# Designing a minibinder for pyridoxine/pyridoxamine 5'-phosphate oxidase

The target is bacterial pyridoxine/pyridoxamine 5'-phosphate oxidase, an enzyme of vitamin B6 metabolism. The site spans helices, strands and loops, mixing charged and hydrophobic residues.

Target sequence: MSQIRRIDYHCGPLTESDLAPDPLAQFRAWLDEANDAGIEEPNAMAMASVDASGMPHVRTLLCKEVTAAGFIFFTNYESDKARQIEQNPQVGLCFHWQPMHRQIHVAGIAQRLPAAESDEYFATRPREAQLGAWSSQQSQVIADREHLRKRLSEVGRTYPDQVPRPENWGGYLVRPEVVEFWQGQPSRLHDRLRFVRTGEGNLDDRAAWQVQRLAP

Starting 64-residue binder: SYRFEFRRLVDSLDEAVDIRKRYFPDDDDGMFVKRKETGKEYYLIFDDNGNVLVFDLDTGEIIR

In silico complex, binder last:
């Protein structure tokens, strides 16, 4: 076995004529290619947020859904990242698919999902994951695994059928203002094409976006 | 819409726990994994102390 998993993908140039008509179609095309290439956790994204002092913070999250409205992740609404978003909703996202020399950059506005949409997603999770959301979000330290099992049992007995979403757990929608596709090239003349919002339509509305090429 | 259903393929649960801790320590949801040898699926979350809990998705039991 001379080479493990790493393949130098010679992805061709990214040109304006090759772009899909809208950012959602382009994202899906690149996601399909990432899946075909065996990229692990292709939904992993770095998210940048800004605290009250203006200091940026970054962490890696798993994007759970992409809709025409934007990029969705789920979190504890009492987390530091959620507190930062609540006071400054401007965020950046970065998907980095290093073996393909590809990145996707998003600048956008984060907003809580409506409760009904968070409930809908929560209901699709396995029951054990739902119970876990109740037990992992308390501010009190869990003394040991026995106390954890008792708490999970108590929640399970309280909700023998459907487990409701805890109010401090839910989703954020990042509504994009800019979606940039970055393709590395052996020539060092990397392709950078961005969709910039010019209208109120969603990611699948080509009239809402203007394409720009950036210097490498 | 597109909902991600990625399952990280792992050789062992020790590997899965390491990945959860090292790569996604700040993710508040959970991570699905699948063992290569058995095809069994698990769900990994953090407890309040920062330990990884492993749920067996077939039996519903916490196994770590």
């Amino acid at each position: 076995m001379s080479q493990i998993r790493r393949i130098d993908y010679h992805c061709g140039p990214l040109t304006e004529s090759d772009l899909a008509p809208d950012p959602l179609a382009q994202f899906r095309a690149w996601l399909d290619e990432a899946n075909d290439a065996g990229i692990e956790e292709p939904n992993a994204m770095a998210m940048a947020s800004v605290d009250a002092s203006g200091m940026p913070h970054v962490r890696t999250l798993l994007c759970k859904e992409v809709t025409a409205a934007g990029f969705i992740f789920f979190t504890n609404y009492e987390s530091d990242k959620a507190r930062q978003i609540e006071q400054n909703p401007q965020v950046g996202l970065c998907f980095h698919w290093q073996p393909m020399h590809r990145q996707i950059h998003v600048a956008g506005i984060a907003q809580r999902l409506p409760a009904a949409e968070s409930d809908e997603y929560f209901a699709t999770r396995p029951r054990e994951a739902q119970l876990g959301a109740w037990s992992s979000q308390q501010s009190q330290v869990i003394a040991d695994r026995e106390h954890l099992r008792k708490r999970l049992s108590e929640v399970g007995r309280t909700y023998p059928d459907q487990v409701p979403r805890p109010e401090n757990w839910g989703g954020y929608l990042v509504r994009p203002e800019v979606v940039e596709f970055w393709q590395g090239q052996p020539s060092r003349l990397h392709d950078r094409l961005r969709f910039v919002r010019t209208g109120e339509g969603n990611l699948d509305d080509r009239a809402a976006w203007q394409v720009q090429r950036l210097a490498p | 819409s597109y909902r991600f259903e990625f399952r990280r393929l792992v050789d062992s649960l020790d590997e899965a726990v390491d990945i959860r801790k090292r790569y996604f320590p700040d993710d508040d949801d959970g991570m699905f994994v699948k063992r290569k040898e058995t095809g069994k699926e698990y769900y990994l979350i953090f407890d309040d102390n920062g330990n990884v809990l492993v749920f067996d998705l077939d039996t519903g039991e916490i196994i770590r």

Every structure and binding outcome here comes from computation, not experiment. Each variant swaps binder residues in the template, the best design so far.

## 1. Y23R/D27E

What do a helix arginine and a longer loop acid do?

Result: Computed binding goes up, and this becomes the template. Tyr23 only grazes target Thr60, whereas Arg23 forms a salt bridge with target Glu41. Glu27 keeps the contacts with target Leu62, so the new charge pair is a plausible but unisolated cause.

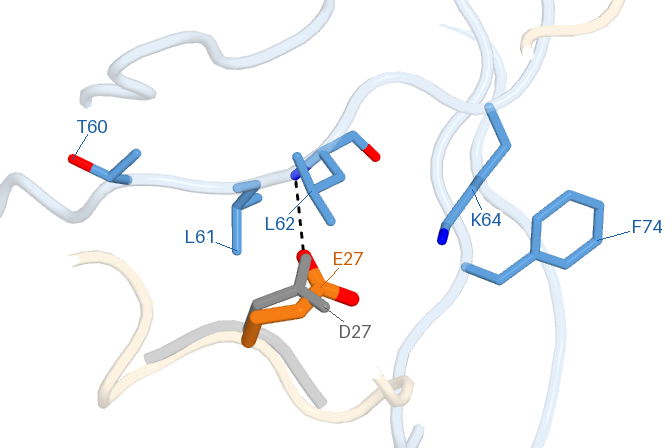
D27E near target Leu62 and Lys64, with the old side chain gray, the new orange and target residues blue. The close-ups each come from a single predicted structure, whose polar contacts are dashed; a bond that most other predictions lack is treated as absent in the text.

## 2. R23T/I63V

How do smaller residues fare in the helix and last strand?

Result: Predicted affinity decreases. Thr23 gives up the salt bridge to target Glu41, probably a greater cost than Val63 losing a faint contact with target Arg149.

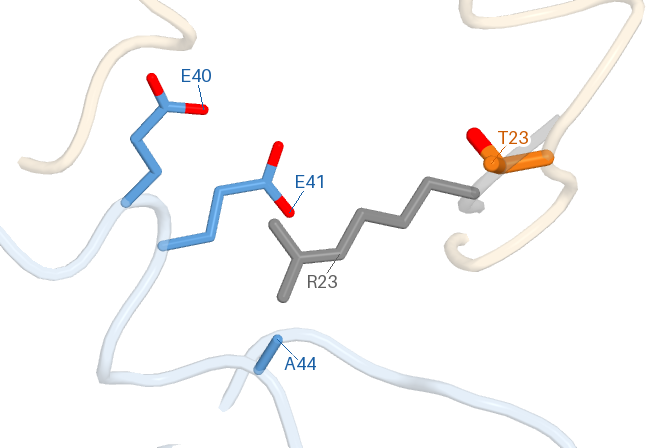
R23T near target Glu40 and Glu41.

## 3. S1N/F55K

What about an N-terminal asparagine with lysine in strand 4?

Result: The modelled interaction gets weaker. Lys55 pairs with target Glu128 but loses the ring's hydrophobic contact with target Leu152, while Asn1 drops a hydrogen bond to target Glu65.

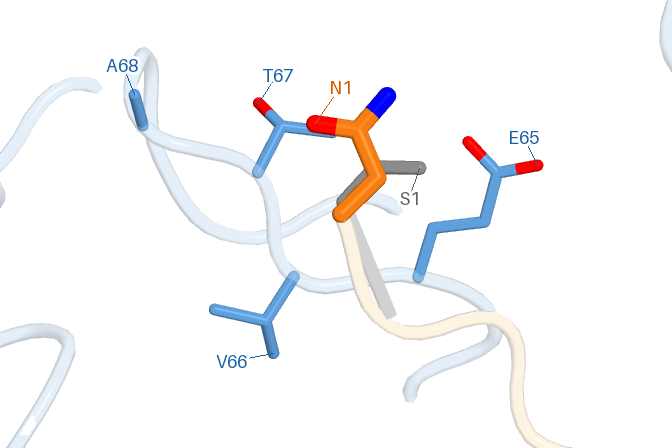
S1N near target Glu65 and Thr67.

## 4. F4I/D26P

What follows when isoleucine and proline enter the loops?

Result: A large predicted loss. Ile4 retains the backbone hydrogen bond to target Lys64 but misses target Cys63 and Val66. Pro26 lets go of target Arg59 and Lys81, and its neighbours lose contacts too, perhaps because proline reshapes the loop.

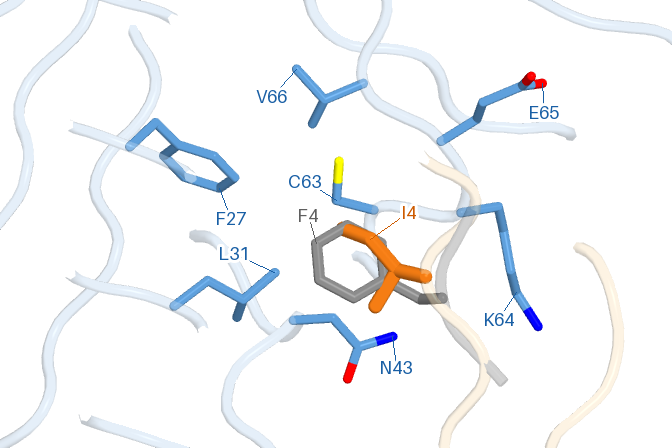
F4I among target Leu31, Cys63 and Val66.

## 5. R8K/Y43F

Do conservative swaps in the strands matter?

Result: They are predicted to impair binding. Arg8 forms salt bridges with target Glu40 and Glu41; Lys8, with its smaller charged group, bridges only to Glu41. Phe43 adds packing against target Arg125 and Pro126, though its missing hydroxyl could also matter.

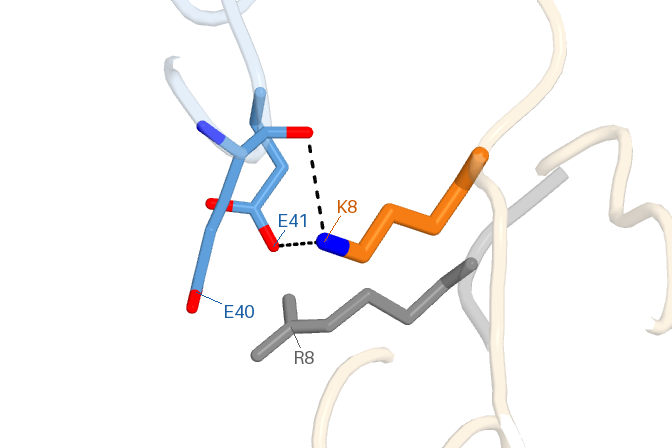
R8K beside target Glu40 and Glu41.

## 6. F24G/D28Y

What if one loop position loses a ring and another gains one?

Result: Computed binding goes down sharply. Gly24 cannot replace phenylalanine against target Glu41, Ala44, Thr60 and Leu62. Tyr28 rests on target Ser136, abandoning polar bonds to target Thr75, Asn76 and Lys81.

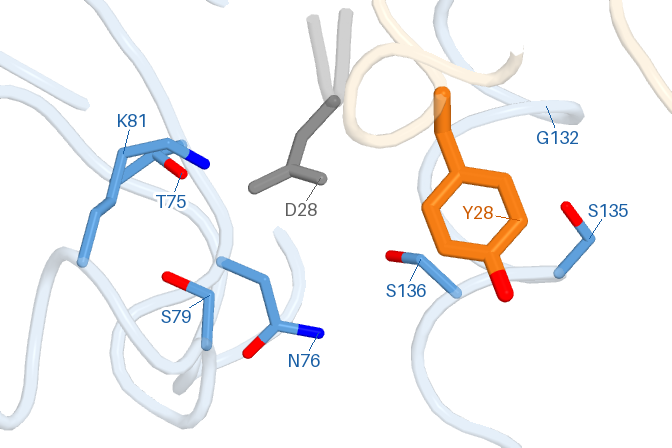
D28Y near target Thr75, Lys81 and Ser136.

## 7. R3Y/G60E

How does an N-terminal loop tyrosine fare with glutamate in the last strand?

Result: Predicted affinity increases, and both swaps join the template. Tyr3 trades a salt bridge with target Glu65 for added packing on target Thr124. Glu60, like the glycine, only skims target Glu128 in this model, and binder Phe6 shifts toward target Leu31 and Asn35. Neither swap alone can be credited.

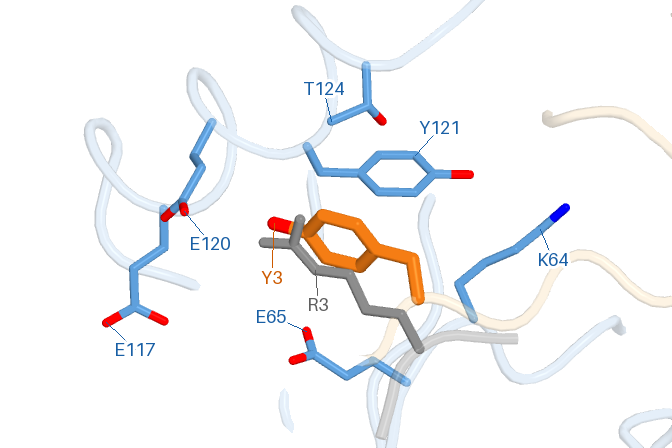
R3Y near target Glu65, Tyr121 and Thr124.

## 8. R23A/V52L

What comes of alanine in the helix and leucine in strand 4?

Result: A predicted loss. Ala23 forfeits arginine's bonds to target Glu41 and the Glu40 backbone, while Leu52 makes no lasting contact. Together with variant 2, this suggests that arginine suits the acidic loop.

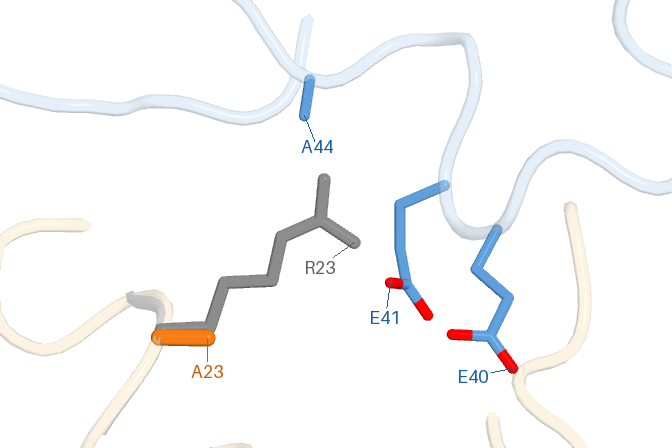
R23A near target Glu40 and Glu41.

## 9. D29A/L53D

What if an aspartate leaves the loop and another appears in strand 4?

Result: Computed binding is about level, so the template stays. Ala29 loses salt bridges to target Lys64 and Arg125, and Asp53 loses packing on target Leu148. The contacts do not explain this tolerance.

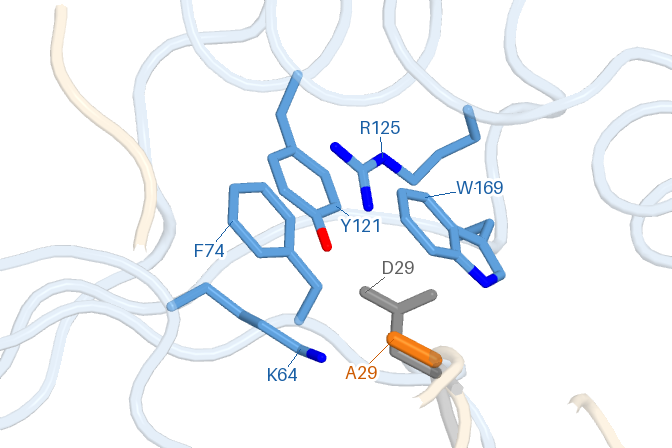
D29A near target Lys64, Tyr121 and Arg125.

## 10. D29N/I45L

And an amide at that loop position, with leucine in strand 3?

Result: The modelled interaction gets much weaker. Asn29 disengages, and binder Gly30 loses its hydrogen bond to target Lys64; position 45 stays peripheral. Since variant 9 tolerates alanine, lost charge alone is an unlikely explanation, and a shifted fit may contribute.

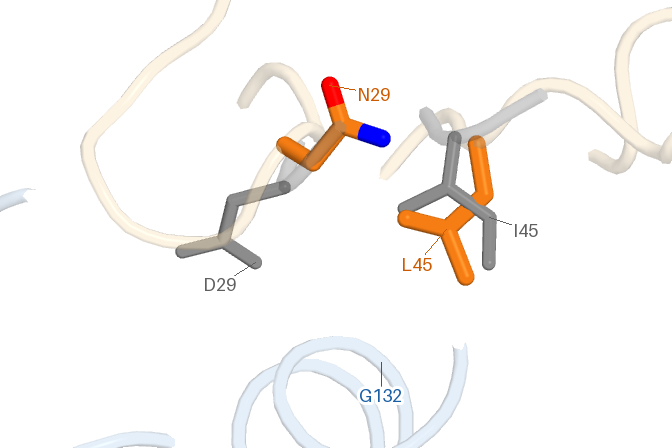
D29N/I45L near target Gly132, with the old binder laid onto the new pose.

## 11. E5H

What does a lone histidine swap in the N-terminal loop do?

Result: It is predicted to improve binding and enters the template. Neither residue holds a contact with the target, so the effect appears indirect: binder Tyr43 gains hydrogen bonds to target Lys64 and Tyr121, and binder Tyr2 bonds through its backbone to target Glu65.

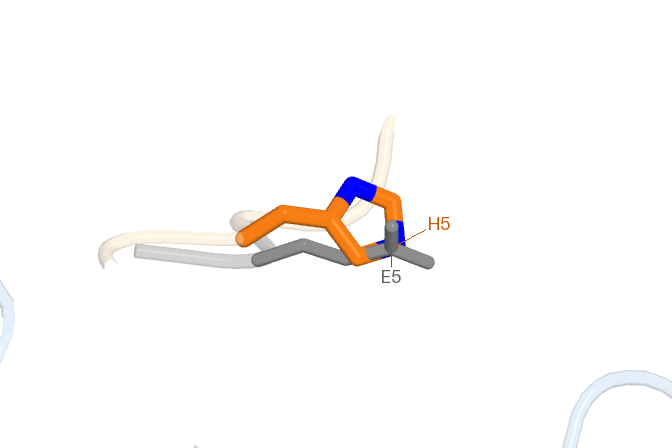
E5H, with no target residue close enough to draw.

## 12. D28Q/I62N

How do amides fare in place of a loop acid and a strand isoleucine?

Result: Predicted affinity decreases steeply. Gln28 keeps hydrogen bonding but cannot form the salt bridge to target Lys81. Asn62 loses hydrophobic packing on target Leu148 and Leu152, plus a backbone hydrogen bond to target Glu128. Either swap could dominate.

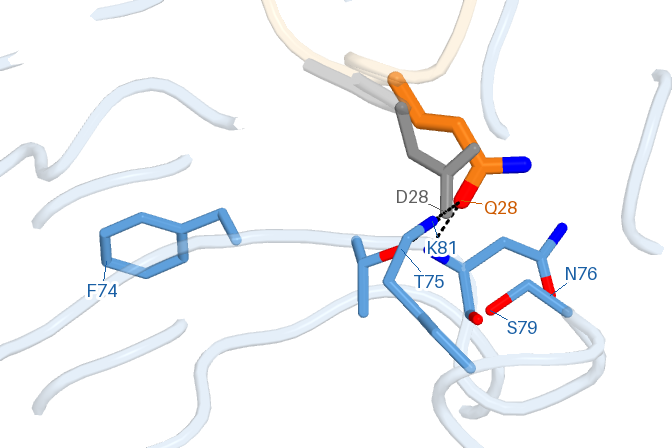
D28Q near target Thr75, Asn76 and Lys81.

## 13. R8M

What happens with methionine in the first strand?

Result: A large predicted loss, from this swap alone. Met8 still touches target Glu41, but the salt bridges to it and Glu40 vanish, as does that of binder Arg23. The milder loss in the lysine variant fits a need for positive charge here.

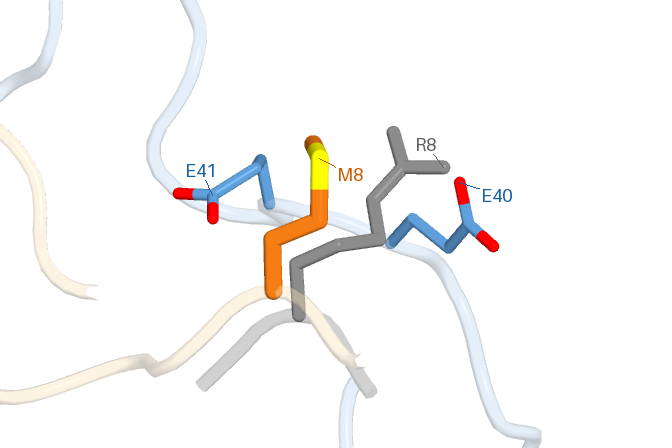
R8M beside target Glu40 and Glu41.

## 14. S1L/Y2K

What if the chain begins with leucine and lysine?

Result: Predicted affinity is essentially unchanged, and neither swap is kept. Leu1 makes no stable contact, while Lys2 pairs with target Glu120. Binder Ile62 loses its packing, possibly offsetting that pair.

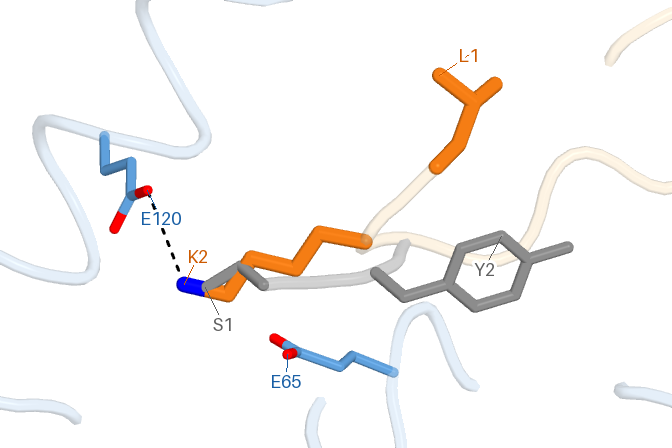
S1L/Y2K near target Glu65 and Glu120.

## 15. F24Y/E61N

What about adding a loop hydroxyl and removing a strand charge?

Result: The modelled interaction holds about steady, and the template stands. Tyr24 preserves the ring's packing and hydrogen bonds to target Glu41, while Asn61 removes a like charge beside target Glu128. Binder Arg23 loses its salt bridge, which may cancel any benefit.

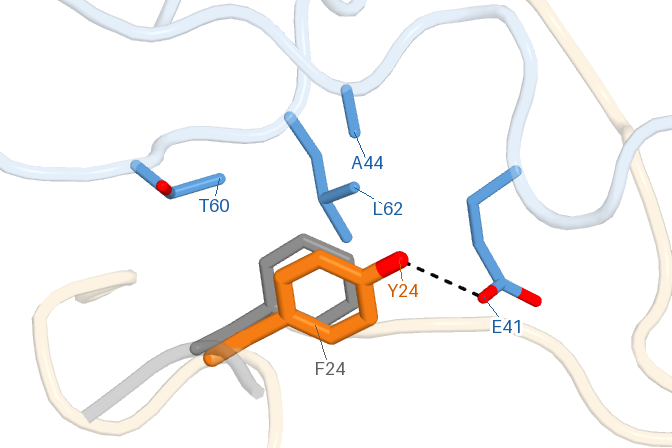
F24Y among target Glu41, Ala44, Thr60 and Leu62.

## 16. F6P/E60D

What do a loop proline and a shorter strand acid bring?

Result: Computed binding goes far down. Pro6 keeps target Asn43 but loses target Leu31, Asn35 and Pro42. In the current template, Glu60 lies against target Pro126 and hydrogen bonds to the backbone of target Arg127 and Glu128; Asp60 merely brushes them.

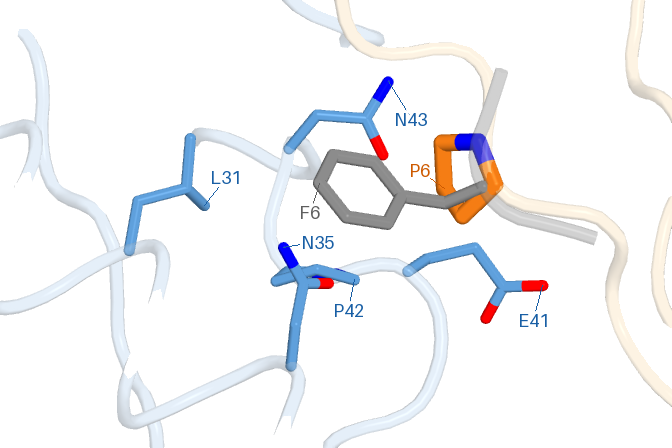
F6P near target Leu31, Asn35, Pro42 and Asn43.

## What this target wants

The best design is variant 11, carrying R3Y/E5H/Y23R/D27E/G60E, a large predicted gain over the start with a confidently modelled interface.

Final sequence: SYYFHFRRLVDSLDEAVDIRKRRFPDEDDGMFVKRKETGKEYYLIFDDNGNVLVFDLDTEEIIR

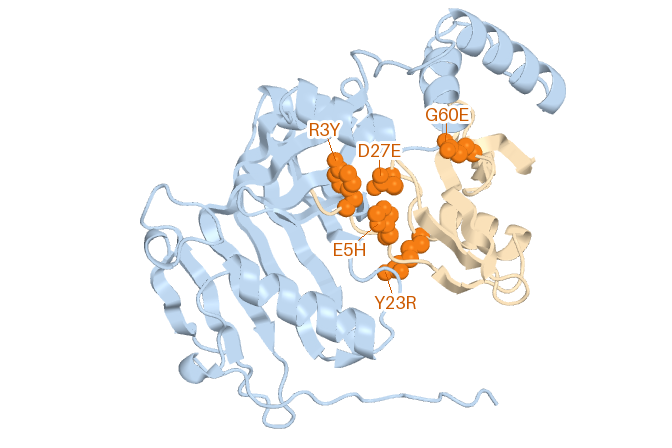
The final complex, target pale blue and binder pale orange, with side chains changed from the start as orange spheres.

The predictions favor arginines at binder positions 8 and 23, facing target Glu40 and Glu41; the evidence is cleanest at 8. They also favor aromatic rings: Tyr3 against target Tyr121, Phe4 and Phe6 around target Leu31, and phenylalanine or tyrosine at 24 against target Leu62.

Paired swaps suggest keeping binder Asp28 beside target Lys81, Glu60 along target Pro126 to Glu128, and hydrophobic side chains at 55 and 62. Binder His5 appears to help indirectly, while positions 1 and 2 allow some variation.

The predictions discourage neutralizing the arginines, stripping the packing rings, or placing proline in the contacting loops. Even modest swaps deserve caution, since the variants with an amide at 28 or 29 both show large predicted losses.